Engineer: The target is a CDI immunity protein domain-containing protein from Lysinibacillus, possibly just one domain of it. The binder is an antibody Fv with a heavy chain, HC, and a light chain, LC.

Target sequence: MRTLMEIENPMVLGRIDYPDAPYEPAVSFEMHDDFGSFIACGDVYFEIGDALIHIDNISDYLAAGYKDYTTYDMSDSKVIEYVEKHYGFAHTKK

Starting design: VH: QVQLQQSGPRLVRPSQTLSLTCAISGDSVSSTSSDWSWIRQSPSRGLEWLGRTFYRSSIRNDYAVSVKSRITVNPDTSRNQFTLQLNSVTPEDTALYYCARRWNKQGPPYFDYWGQGTLVTVSS VL: QSALTQPASVSGSPGQSITISCTGTSSNIYGVNFVTWYQQHPDKAPKVLLYRADTRASGVSSRFSGSKSGNTASLTISGLQAEDQADYHCSSFANGGWLVFGGGTKLTVL

What is the site like?

Analyst: It spans loops, strands and a helical stretch, mixing acidic residues such as D34, D56 and D60 with aromatic and small nonpolar ones such as F35, A64 and Y69. Numbering runs sequentially along each chain, without an antibody scheme. All structures and binding effects here are computed rather than measured.

Engineer: With the start as our working design, what does HC R60Q in CDR-H2 do?

Analyst: The modelled interaction gets much weaker. HC R60 forms salt bridges with target D43 and D56, whereas the mutant cannot be placed reliably on the target. Glutamine can hydrogen-bond but is neutral, so the likely cost is the loss of a positive charge facing this acidic patch.

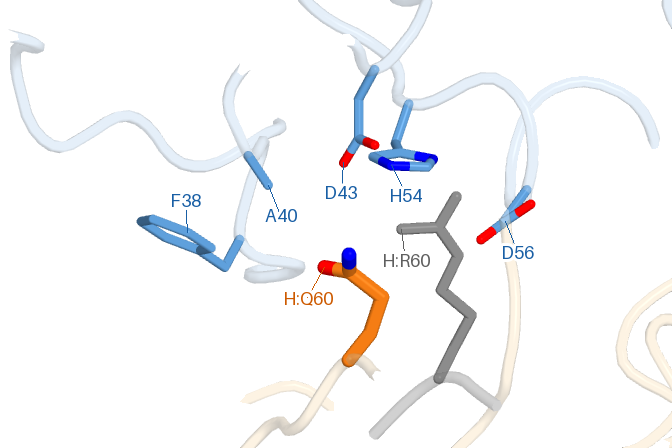
HC R60Q, with the old side chain in gray, the new one in orange, and target F38, D43, H54 and D56 in blue. Each close-up shows one of several predicted models, with close polar atoms joined by dashes; the discussion ignores those that don't recur across predictions.

Engineer: What about LC F93N in CDR-L3?

Analyst: This mutant is predicted to bind far more weakly. LC F93 rests against target F35 and D60. Asparagine is smaller and polar, and probably cannot replace the ring's packing surface, though its own contacts are too uncertain to describe.

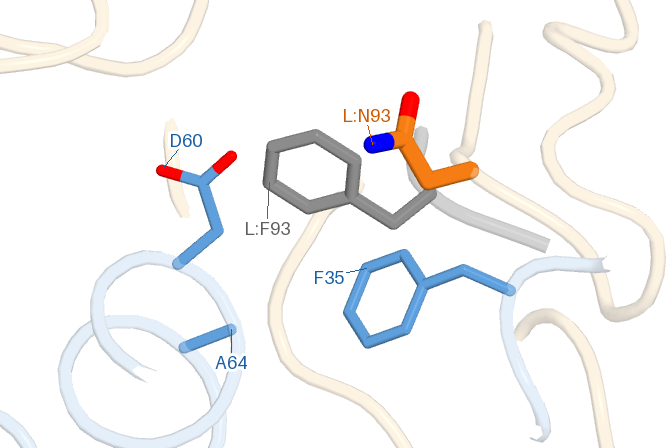
LC F93N beside target F35, D60 and A64.

Engineer: How does LC R52Y in CDR-L2 fare?

Analyst: It makes the modelled interaction much weaker. LC R52 lies against target Y69 and hydrogen-bonds to it. With tyrosine, no dependable arrangement emerges. A rigid ring may be unable to reproduce the reach of arginine's flexible, charged side chain.

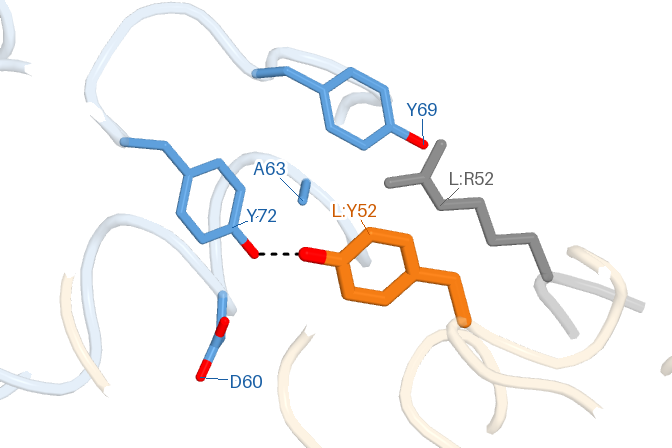
LC R52Y with target D60, A63, Y69 and Y72.

Engineer: And LC N95G in CDR-L3?

Analyst: Predicted binding is far weaker. LC N95 only grazes target D34, and the mutant's placement is uncertain, so contacts do not explain the drop. One possibility is that glycine loosens a loop whose backbone hydrogen-bonds to the target.

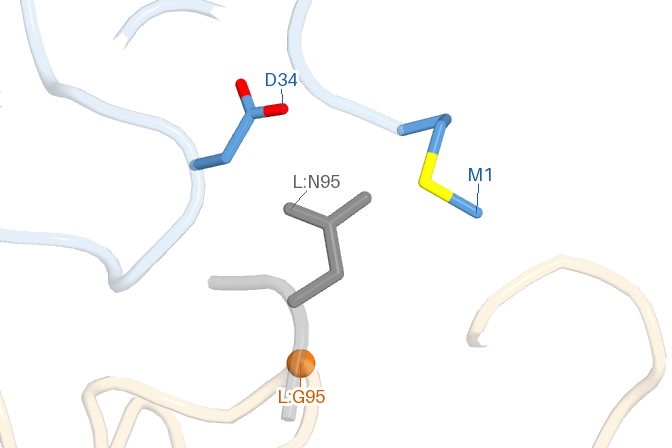
LC N95G laid onto the earlier design's pose, near target M1 and D34.

Engineer: What happens with LC F93Y?

Analyst: The modelled interaction becomes much weaker. Phenylalanine's packing against target F35 and D60 gives way to a complex too uncertain to interpret. Tyrosine adds only a hydroxyl, so together with the asparagine mutant, this suggests a snug position that prefers a nonpolar ring.

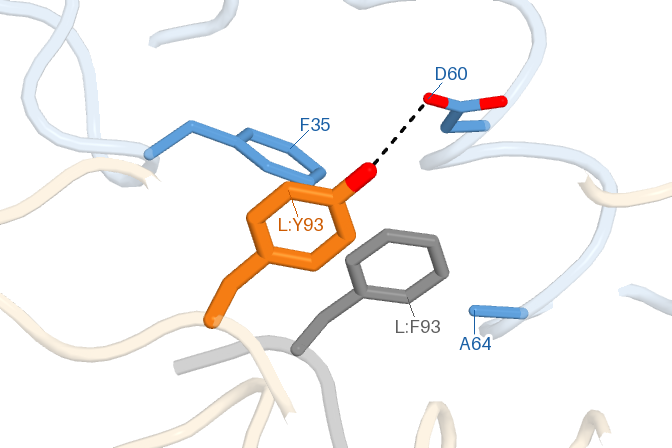
LC F93Y alongside target F35, D60 and A64.

Engineer: What does HC F54R in CDR-H2 give?

Analyst: A mutant expected to bind far more weakly. HC F54 sits against target D56. Arginine could in principle pair with that aspartate, but no trustworthy binding geometry results. The ring's shape may matter more here than an opposite charge.

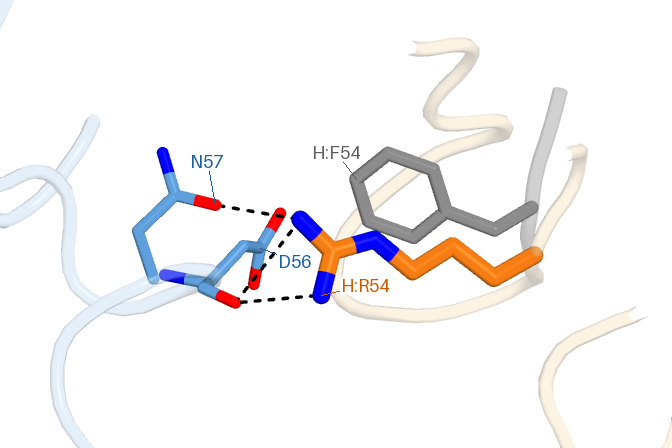
HC F54R next to target D56 and N57.

Engineer: How about LC A94Y in CDR-L3?

Analyst: The modelled interaction weakens sharply. LC A94 makes only glancing contact with target D34 and F35, and the mutant has no reliable placement. The contacts leave the cause open, although a bulky ring might distort the loop.

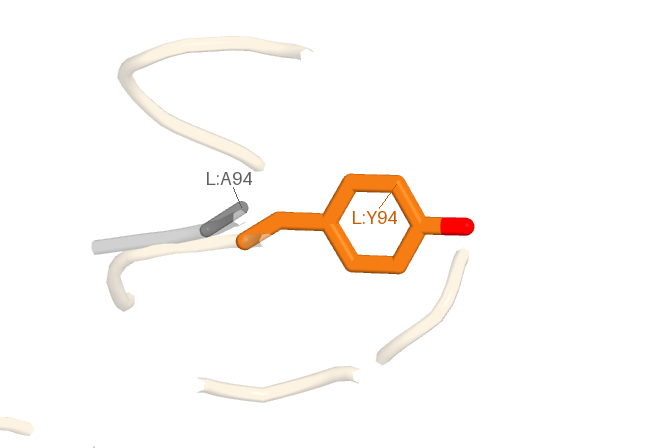
LC A94Y laid onto the earlier design's pose, with no target residue close enough to be drawn.

Engineer: And LC W98I, in the same loop?

Analyst: It is predicted to bind much more weakly. LC W98 leans on target F35, and their backbones share a hydrogen bond. Where isoleucine would sit is unclear, but its smaller, branched side chain probably cannot cover the same surface. The start remains the working design.

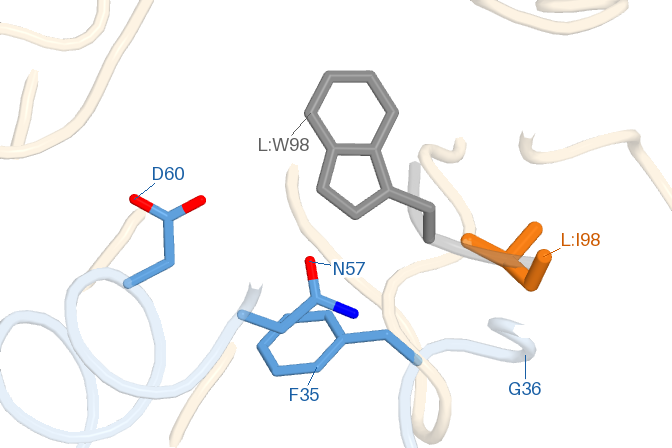
LC W98I laid onto the earlier design's pose, with target F35, G36, N57 and D60.

Engineer: What comes of LC G97Q, next door?

Analyst: The modelled interaction gets much stronger, and this mutant becomes the working design. Glutamine keeps glycine's backbone-to-backbone hydrogen bond with target F35. Elsewhere, HC R60 gains packing against target H54, the HC G107 backbone bonds to target Y72, and LC N33 meets target K67, while LC R52 loses its hydrogen bond to target Y69. Since glutamine adds no contact of its own, it may act by steadying the loop.

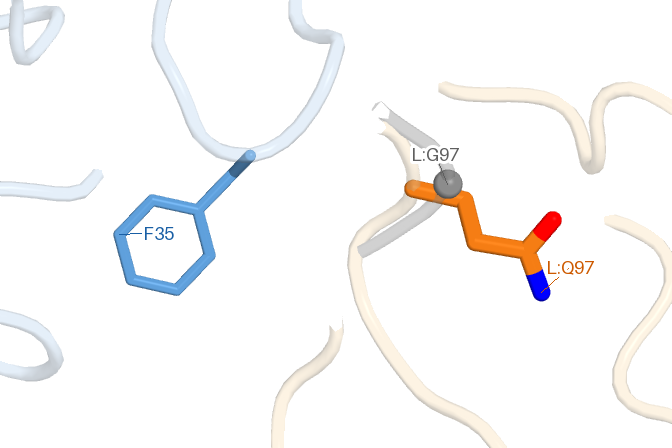
LC G97Q beside target F35.

Engineer: On that background, what does LC N95D do?

Analyst: The mutant is predicted to bind more weakly. Where asparagine brushes target D34, aspartate brings a negative charge close to it, which suggests repulsion. LC Y30 picks up packing against target A64, but the HC G107 bond to target Y72 and the LC N33 contact with target K67 disappear.

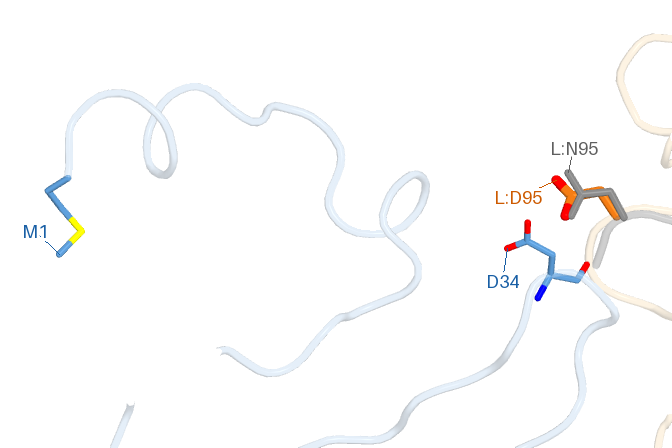
LC N95D near target M1 and D34.

Engineer: What about HC R56N in CDR-H2?

Analyst: The modelled interaction gets far weaker. In the working design, HC R56 lies against target D56. Asparagine makes a hydrogen bond to it instead, and the HC G107 bond to target Y72 is lost. The new bond apparently cannot make up for arginine's length and positive charge near an acidic surface.

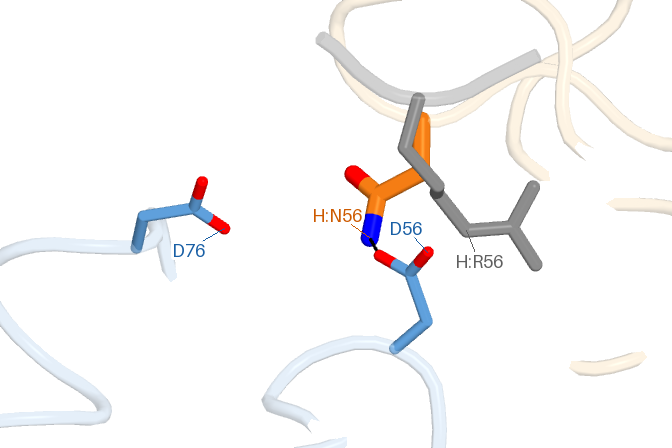
HC R56N with target D56 and D76.

Engineer: How does LC N95K fare?

Analyst: It is predicted to bind more tightly, and joins LC G97Q in the working design. Like asparagine, lysine only skims target D34. The binder shifts, gaining LC Y30 packing against target A64 and losing the HC G107 bond to target Y72. No salt bridge appears, but longer-range attraction would fit aspartate's opposite effect, while the glycine mutant suggests that the loop also needs a side chain here.

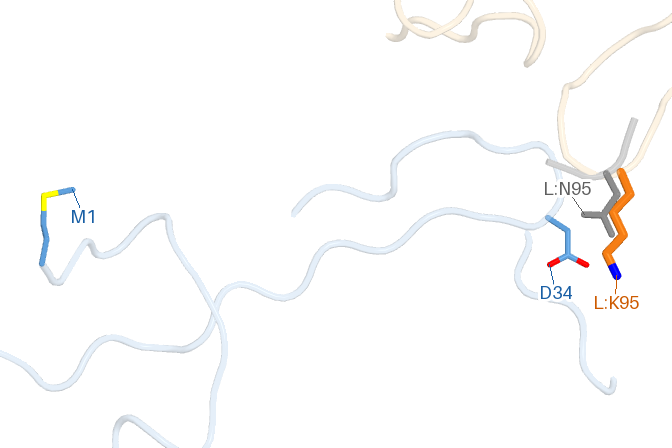
LC N95K near target M1 and D34.

Engineer: And LC N33V in CDR-L1?

Analyst: Predicted binding is about the same. LC N33 hydrogen-bonds to the backbone of target A64 and rests against target K67, and valine keeps only the packing. That bond may contribute little overall, or valine's nonpolar surface may offset its loss. The working design keeps asparagine.

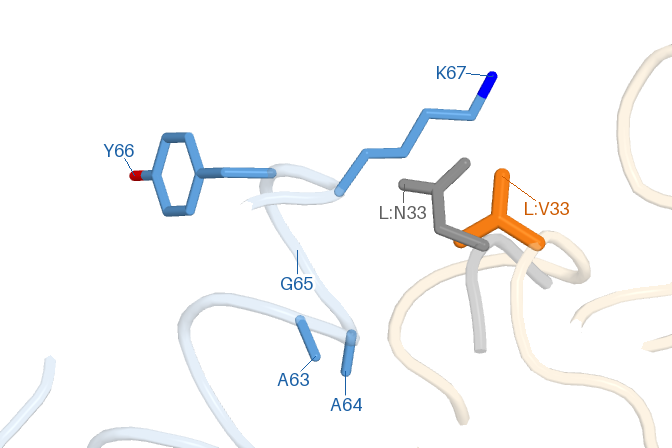
LC N33V alongside target A63, A64, G65, Y66 and K67.

Engineer: What does LC Y30W do in that loop?

Analyst: The modelled interaction gets weaker, so tyrosine stays. LC Y30 nestles against target F35, Y61 and A64. Tryptophan retains target F35 and Y61 but trades A64 for D34. The larger ring system seems a poorer fit between the target's loop and helix.

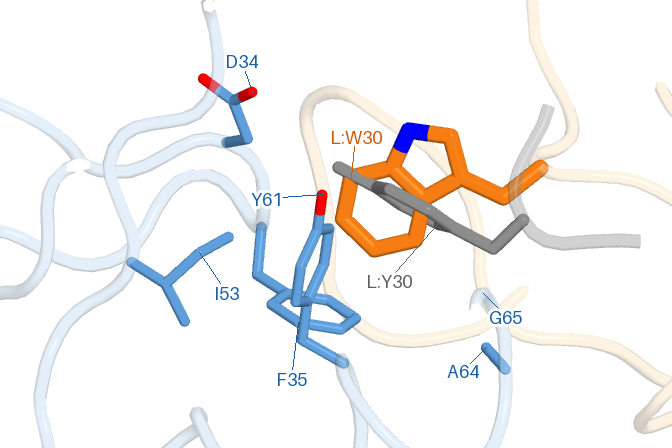
LC Y30W among target D34, F35, Y61 and A64.

Engineer: What about LC F34V, also in CDR-L1?

Analyst: This mutant is predicted to bind more tightly and becomes the working design. Beforehand, LC F34 contacts target A63, A64 and Y69, whereas valine touches just the alanines. Losing a contact does not itself explain the gain, but a compact nonpolar side chain may sit more comfortably against the helix.

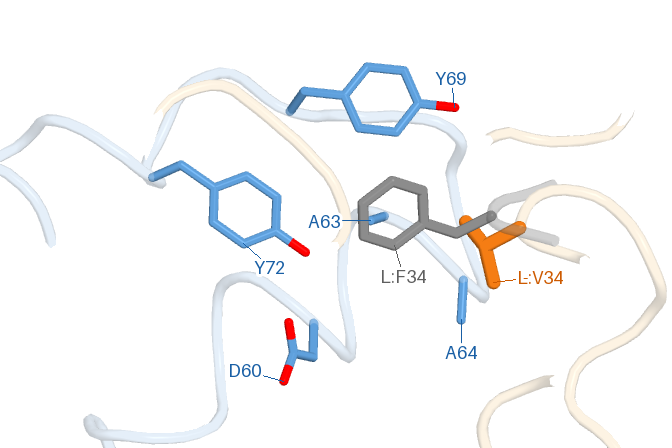
LC F34V with target D60, A63, A64, Y69 and Y72.

Engineer: Which design ranks highest overall?

Analyst: The one carrying the LC replacements G97Q, N95K and F34V. It is predicted to bind far more tightly than the start, with a confidently modelled interface.

Final design: VH: QVQLQQSGPRLVRPSQTLSLTCAISGDSVSSTSSDWSWIRQSPSRGLEWLGRTFYRSSIRNDYAVSVKSRITVNPDTSRNQFTLQLNSVTPEDTALYYCARRWNKQGPPYFDYWGQGTLVTVSS VL: QSALTQPASVSGSPGQSITISCTGTSSNIYGVNVVTWYQQHPDKAPKVLLYRADTRASGVSSRFSGSKSGNTASLTISGLQAEDQADYHCSSFAKGQWLVFGGGTKLTVL

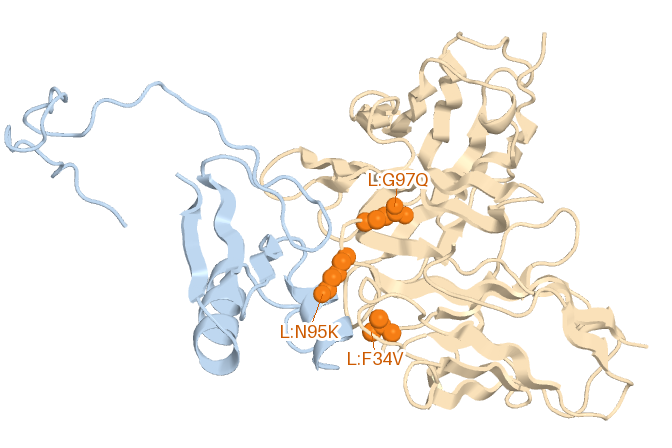
The whole final complex, with the target in pale blue, the binder in pale orange and the side chains that differ from the start as orange spheres.

Engineer: So what does this target want from a binder?

Analyst: The predictions favor positive side chains facing its acidic residues, with HC R56 and R60 at target D56 and LC K95 near target D34. HC R102 also forms a salt bridge with target D60, and HC R52 and D62 hydrogen-bond to target N57 and S37 respectively, though no mutant tests those positions.

Around target F35, they favor particular aromatics: LC Y30, F93 and W98. CDR-L3 also bonds backbone to backbone with target D34 and F35, and does better with glutamine than glycine at LC 97. Elsewhere, the preferences are phenylalanine at HC 54, arginine at LC 52 against target Y69, and compact valine at LC 34 against the helix. LC 33 accepts either asparagine or valine.

The predictions argue against removing the tested arginines, putting glycine or aspartate at LC 95, or placing a bulky ring at LC 94. They also discourage swapping the aromatics around target F35, where even close relatives weaken the modelled interaction, and adding positive charge at the expense of the HC F54 ring.